Mutating an antibody Fv against the phosphocarrier protein HPr

The target is the phosphocarrier protein HPr from Halanaerobium.

Target sequence: MRVLEIKLENKSGLHARPASQFVSECQSFEAKIEVEKEGQTVNGKSIMSLMTLGASYGDSIKVKAEGKDEEIAVKKLKNLIKTFK

Starting Fv, numbered sequentially along each chain: VH: DVQLQESGPSLVKPSQTLSLTCSVTGDSVADNDWSWIRKFPGNRLEYMGFVTYRGKAYYNPSLKSRISITRDTSKNQYYLDLNSVTTEDTATYYCANLPFVYWGQGTLVTVSA VL: DIVLTQSPATLSVTPGNSVSLSCRASQSIDNLLHWYQQKSHESPRLLIKYATTRLSGIPSRFSGSGSGTDFTLSINSVETEDFGMYFCQQLYKGTATFGGGTKLEIK

Structure prediction before any mutation:
Amino acid sequence: MRVLEIKLENKSGLHARPASQFVSECQSFEAKIEVEKEGQTVNGKSIMSLMTLGASYGDSIKVKAEGKDEEIAVKKLKNLIKTFK
Amino acid sequence: DVQLQESGPSLVKPSQTLSLTCSVTGDSVADNDWSWIRKFPGNRLEYMGFVTYRGKAYYNPSLKSRISITRDTSKNQYYLDLNSVTTEDTATYYCANLPFVYWGQGTLVTVSA
Amino acid sequence: DIVLTQSPATLSVTPGNSVSLSCRASQSIDNLLHWYQQKSHESPRLLIKYATTRLSGIPSRFSGSGSGTDFTLSINSVETEDFGMYFCQQLYKGTATFGGGTKLEIK
Repeated sequence: MRVLEIKLENKSGLHARPASQFVSECQSFEAKIEVEKEGQTVNGKSIMSLMTLGASYGDSIKVKAEGKDEEIAVKKLKNLIKTFK
Repeated sequence: DVQLQESGPSLVKPSQTLSLTCSVTGDSVADNDWSWIRKFPGNRLEYMGFVTYRGKAYYNPSLKSRISITRDTSKNQYYLDLNSVTTEDTATYYCANLPFVYWGQGTLVTVSA
Repeated sequence: DIVLTQSPATLSVTPGNSVSLSCRASQSIDNLLHWYQQKSHESPRLLIKYATTRLSGIPSRFSGSGSGTDFTLSINSVETEDFGMYFCQQLYKGTATFGGGTKLEIK
């Protein structure tokens, strides 16, 4: 299992288009992807579950990947999150 | 591959609880998120809610006081309970995965005295 | 609440012609909109996710466009198997609201 801890510095956080981009990227990996904020954990491959997290500008999240491609998943998801505007 | 099948009564009396089962094959209820949707006469669709792979449920606010979505991972099933039904709850009920790719065939439930 | 208004309510078309179905949101929902087809006596079928992304196995004559409040599902050269109901759904808020649908029928 690999874990990425990152602060959301984009205005929308994990809402709107950033959320759909994040979910689409997660769905490209075989690894199980979880997103945690303040003790709440949701499925990173589900837009509906991700929206329940309420991850906004300034929030810190943990992205957890477990599977054959877990290292690649964390690396690509970190890069993706850093591109959000 | 993934198949969902609704089961339960086709007729429920007003004020009773509507209880439905979704049986899942080709995937594990313990590993995914699962939803209920209904279609009213006149072709209006309403999303009802979902249960997460961790067993936490989220509901459409319009139904929150009356709805319960639960699961039994040992039977690979999840459930809908809708309390205090009225004739306005007459609909075809569907179970579906998230992200809404696999749907059951639907079951018509009529609420009538 | 987010209201999705689909128009027209009914669209009559001769097979071989092209059509466009409209879905308008009461507020911006960015690209968080899905399109479904539902034929008589069948379950809904997801066609387009996130306004523009066609699911695997969906014919290329289906395409989605739009962002914000105005969304379009286009069907180039309608085939007889395409007749039925079409719904849009917003995923911007947790109510996951559906539009009222457009019935596509033979002219």

All structures and effects on binding described here are predicted by computation, not measured.

1. Light-chain L91F, in CDR-L3, scores far below the starting Fv, which remains the working design. The leucine rests against target I47 and M48, whereas the mutant cannot be placed reliably on HPr. The larger ring may crowd this hydrophobic patch, but there are no dependable new contacts to confirm it.

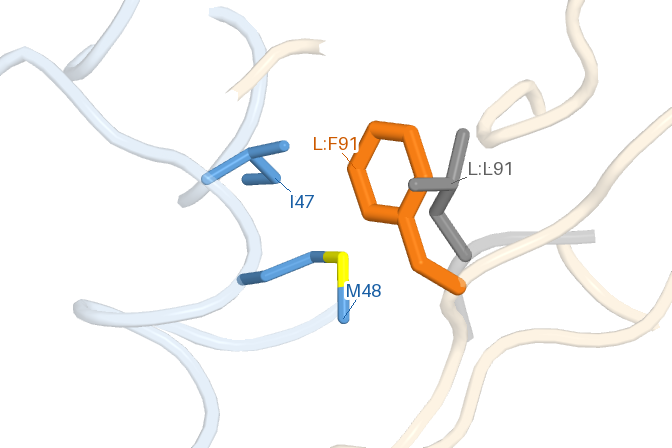
Light-chain L91F beside target I47 and M48, with the old side chain gray, the new one orange and target residues blue. These views use one predicted model apiece and draw its polar contacts as dashes; a bond that most other predictions lack is treated as absent in the text.

2. Heavy-chain L98N, in CDR-H3, is predicted to be beneficial and enters the working design. Asparagine touches target M48, as leucine did. Heavy-chain D33 now packs against target S46, while heavy-chain Y58 loses its hydrogen bond to target Q40 and light-chain L91 loses contact with M48. A polar amide plausibly suits this spot near the target serine.

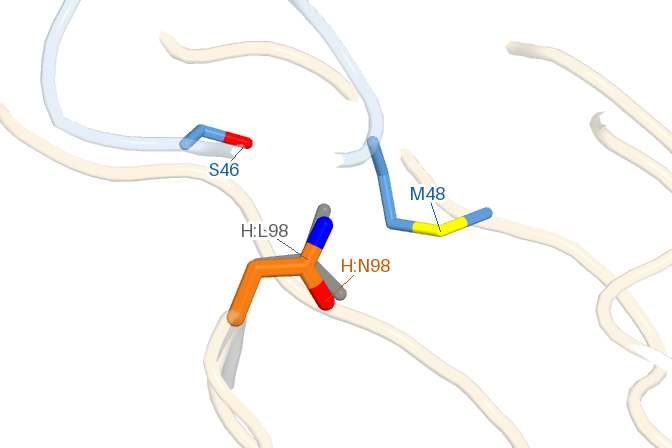
Heavy-chain L98N with target S46 and M48.

3. Light-chain N31I, in CDR-L1, is predicted to be neutral and is not kept. Isoleucine preserves the contact with target R17 but cannot make asparagine's hydrogen bond to target S20, suggesting that this bond is dispensable.

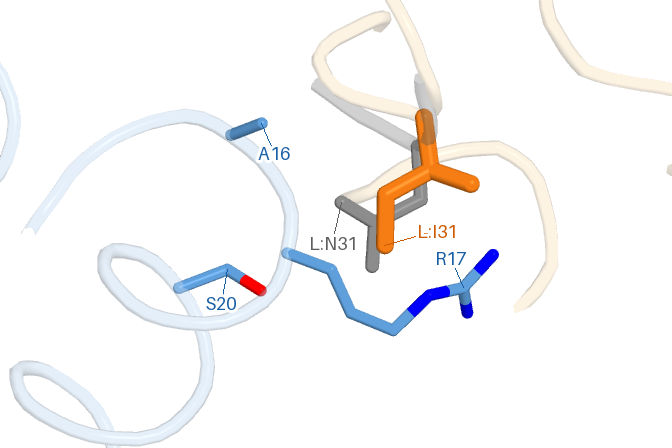
Light-chain N31I with target A16, R17 and S20.

4. Heavy-chain W34F + light-chain A96S scores above the working design, and both mutations are carried forward. Heavy-chain position 34, in CDR-H1, has no persistent contact with HPr before or after. Light-chain position 96, in CDR-L3, meets target M48 as either alanine or serine. Elsewhere, heavy-chain N32 gains a hydrogen bond to target N43, and light-chain L91 returns to M48. The benefit may come from a small adjustment of the loops, and neither mutation can be credited alone.

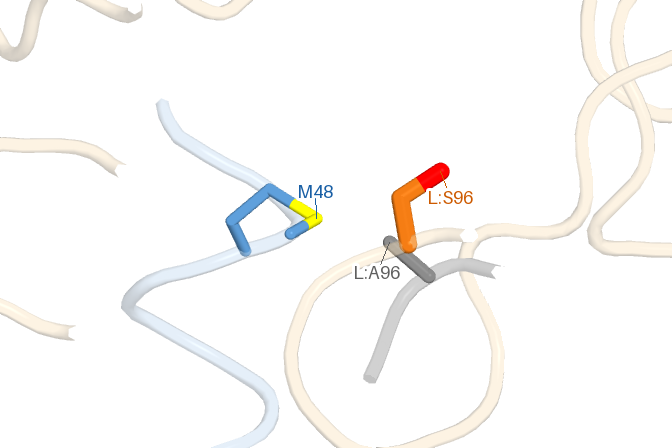
Light-chain A96S with target M48.

5. Light-chain L32P + Y50R, in CDR-L1 and CDR-L2, is predicted to be strongly deleterious and is discarded. L32 lies against target A16, I47 and M51, and Y50 against target S20 and I47. Both replacements pack only against S20, although the arginine adds a hydrogen bond to target S24. Light-chain N31 and S67 also lose their hydrogen bonds to the target. Uncovering the hydrophobic surface around I47 is a likely cost, but each mutation's share is unknown.

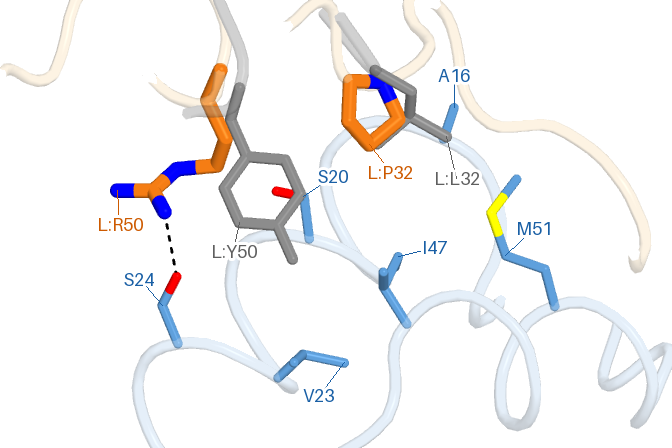
Light-chain L32P + Y50R with target A16, S20, S24, I47 and M51.

6. Heavy-chain N98L, which restores the original CDR-H3 residue, scores below the working design, so asparagine stays. Either side chain contacts target M48, but in the current model asparagine also hydrogen-bonds to target S46, which leucine's side chain cannot do. The reversion also separates light-chain L32 from target M51. Like design 2, this points to a preference for the polar residue.

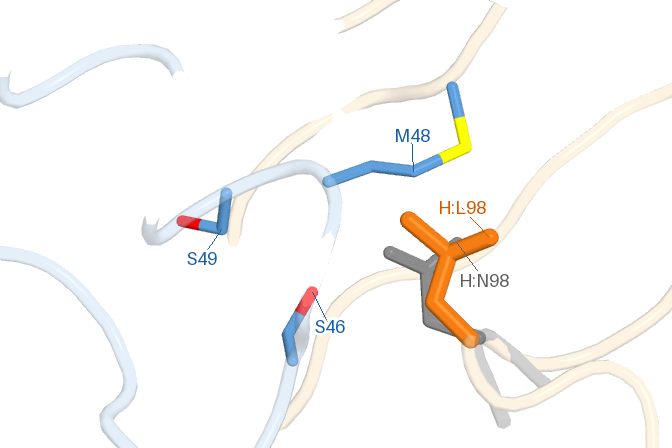
Heavy-chain N98L with target S46, M48 and S49.

7. With heavy-chain Y58L, in CDR-H2, the design scores about level with the working design, and tyrosine is retained. The ring leans on target T52, which leucine only grazes. That contact appears to contribute little.

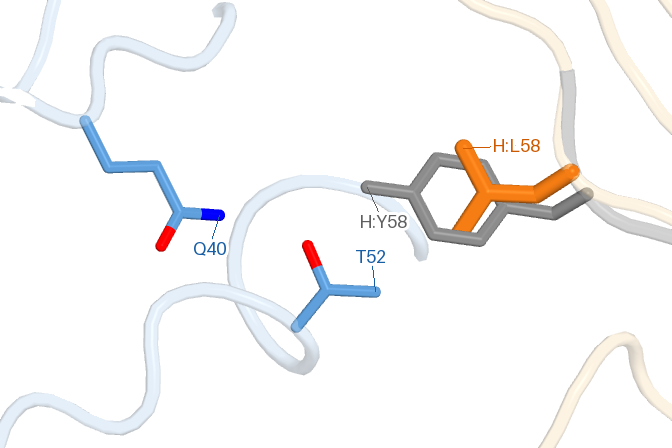
Heavy-chain Y58L with target Q40 and T52.

8. Light-chain L91S is predicted to be deleterious and is dropped. Leucine packs against target M48, while the small, polar serine makes only glancing contact with target I47, M48 and M51. Read alongside design 1, this suggests that the position needs enough hydrophobic bulk to reach the patch without the size of an aromatic ring.

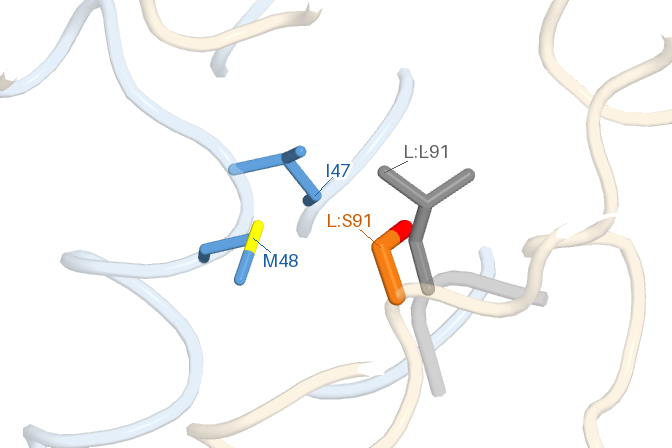
Light-chain L91S with target I47 and M48.

9. Light-chain L32F scores far below the working design, which keeps its leucine. Phenylalanine retains the contacts with target A16, I47 and M51 and adds target S20, while light-chain S67 loses its hydrogen bond to target R17. These changes hardly explain so large a penalty. The rigid ring may fit poorly even though it touches more of the target.

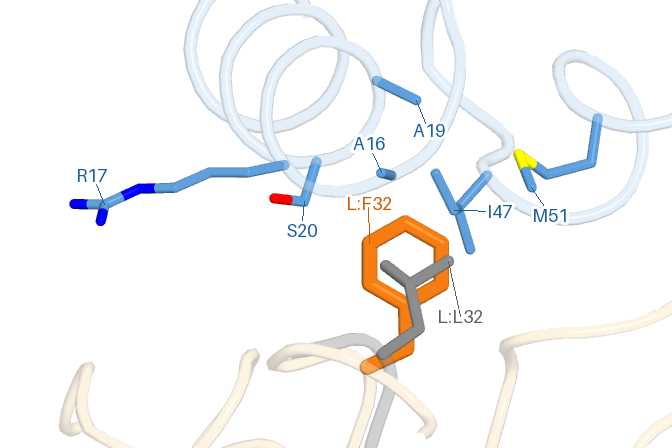
Light-chain L32F with target A16, R17, S20, I47 and M51.

10. Light-chain D30Q, in CDR-L1, is predicted to be neutral and is not adopted. Glutamine gives up the salt bridge to target R17 but still hydrogen-bonds to its backbone and touches target A16. Light-chain Y92 gains contact with target H15 and A16, and heavy-chain F50 with target S49. Either the charge matters little or the new packing offsets its loss.

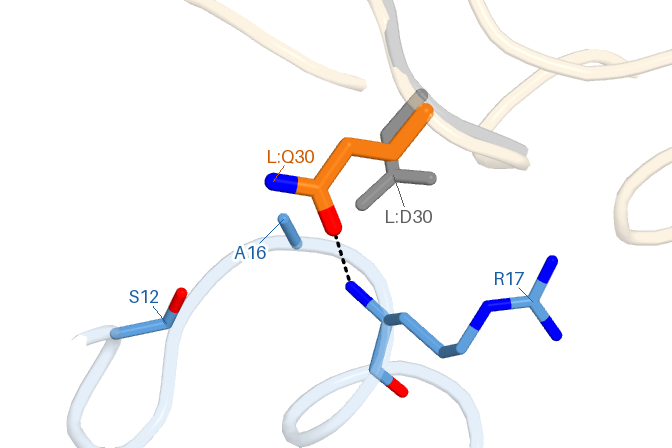
Light-chain D30Q with target S12, A16 and R17.

11. The pair light-chain Y50D + L91F scores far below the working design and is rejected. Tyrosine covers target S20 and I47, whereas the short, charged aspartate only brushes target S20 and S24. F91 keeps leucine's contact with target M48. Heavy-chain N32 and light-chain N31 lose their hydrogen bonds to the target, and light-chain L32 parts from target M51. Because L91F alone is strongly deleterious in design 1, the penalty cannot be assigned to Y50D.

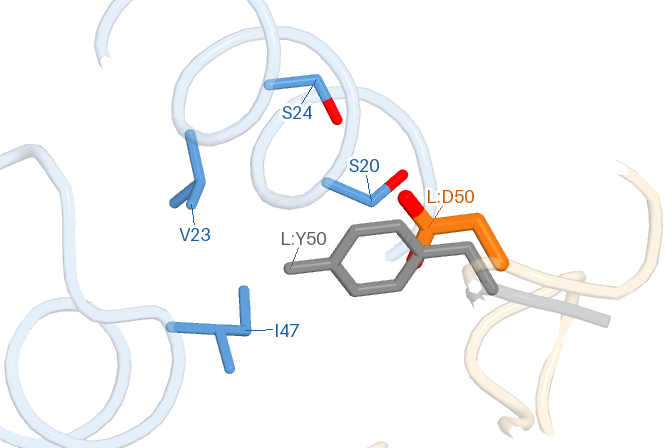
Light-chain Y50D with target S20, V23, S24 and I47.

12. Heavy-chain D31L, in CDR-H1, makes no clear predicted difference, so the working design stands. Aspartate packs against target K32 and forms a salt bridge with it, while leucine merely skims target N43. The ion pair may be worth little because water competes well for charged groups.

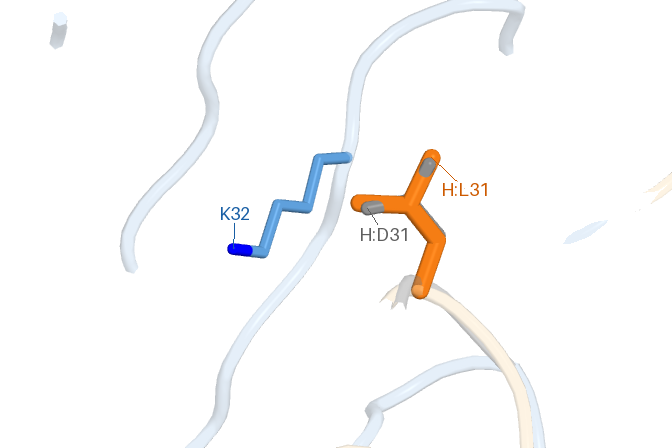
Heavy-chain D31L with target K32.

13. Heavy-chain D33R, also in CDR-H1, is predicted to be strongly deleterious and is set aside. Aspartate sits against target S46 and hydrogen-bonds to both S46 and S49. The mutant yields no trustworthy model of the complex. A compact hydrogen-bond acceptor probably suits these serines in a way that a long, positively charged donor does not.

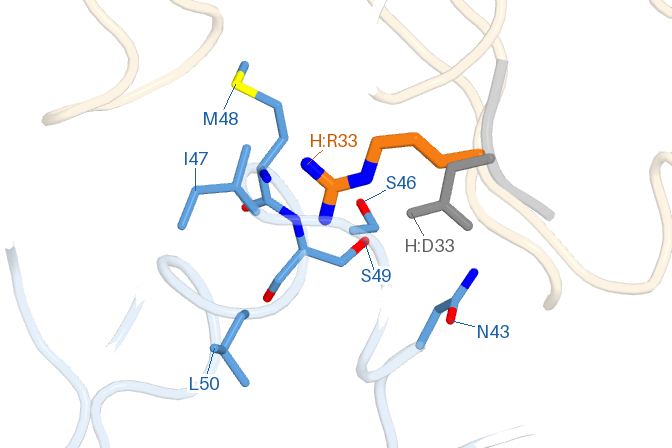
Heavy-chain D33R, laid onto the earlier design's pose, with target N43, S46, M48 and S49.

14. Heavy-chain Y53N, in CDR-H2, scores above the working design and is carried forward. Asparagine keeps the hydrogen bond to target E34 and the contact with target N43, shedding the ring's packing against target E34 and V42. Meanwhile, the hydrogen bond to N43 passes from heavy-chain N32 to heavy-chain D33. The smaller side chain may let the loops settle more comfortably against the target's strands.

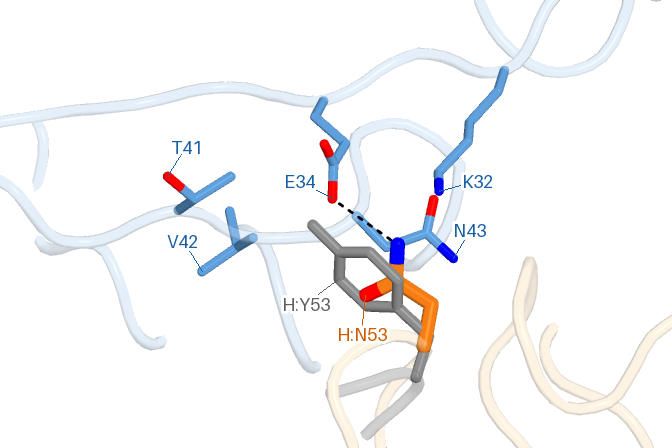
Heavy-chain Y53N with target E34, V42 and N43.

15. Light-chain L32V + T95M is predicted to be deleterious, and neither mutation is kept. The shorter valine still reaches target A16 but no longer target I47 or M51, and light-chain Y50 also loses I47. Position 95, in CDR-L3, has only marginal contact with target M48 as threonine or methionine. Lost packing around position 32 is a plausible cause, though the mutations are not tested separately.

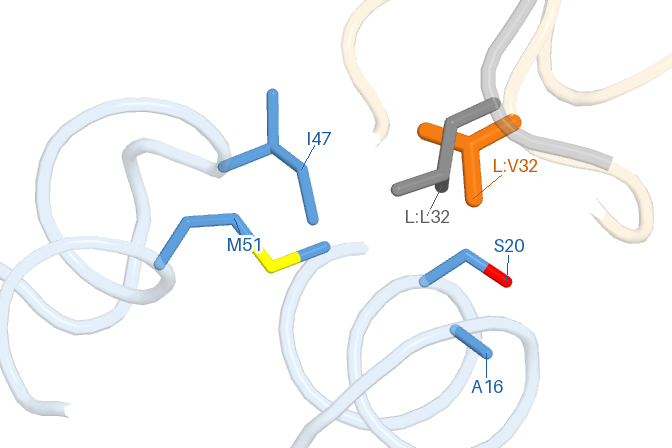
Light-chain L32V with target A16, S20, I47 and M51.

The best design overall is design 14, which carries heavy-chain W34F + Y53N + L98N and light-chain A96S. It scores far above the starting Fv, and its interface is predicted with confidence.

Final sequence: VH: DVQLQESGPSLVKPSQTLSLTCSVTGDSVADNDFSWIRKFPGNRLEYMGFVTNRGKAYYNPSLKSRISITRDTSKNQYYLDLNSVTTEDTATYYCANNPFVYWGQGTLVTVSA VL: DIVLTQSPATLSVTPGNSVSLSCRASQSIDNLLHWYQQKSHESPRLLIKYATTRLSGIPSRFSGSGSGTDFTLSINSVETEDFGMYFCQQLYKGTSTFGGGTKLEIK

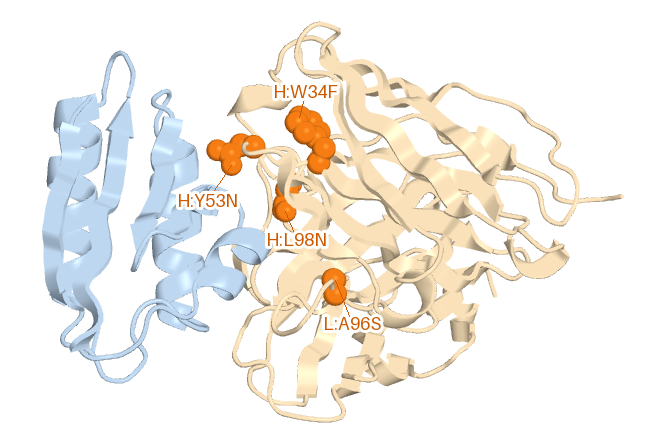
The whole final complex, with the target pale blue, the binder pale orange and side chains that differ from the start as orange spheres.

Against HPr, the predictions favor a closely fitted hydrophobic cover over the helical residues I47, M48 and M51. Leucine is preferred at light-chain positions 32 and 91, supported by the rings of light-chain Y50 and heavy-chain Y47, F50 and F100. The evidence for those rings is weaker, since Y50 is changed only in pairs and the others are untested.

Beside this patch, the predictions favor compact polar residues on the heavy chain: aspartate at 33 to hydrogen-bond with target N43, S46 and S49, and asparagine at 53 to engage target E34 alongside heavy-chain R54. Asparagine is also preferred to leucine at heavy-chain 98, although it has no steady target contact in the final model. Heavy-chain F34 and light-chain S96 are supported only as a pair. Light-chain positions 30 and 31 and heavy-chain positions 31 and 58 each tolerate the replacement tried, even at the cost of a salt bridge or hydrogen bond.

For predicted binding, the changes to avoid are phenylalanine at light-chain 32 or 91, replacements that withdraw packing from the target's hydrophobic patch, and arginine at heavy-chain 33.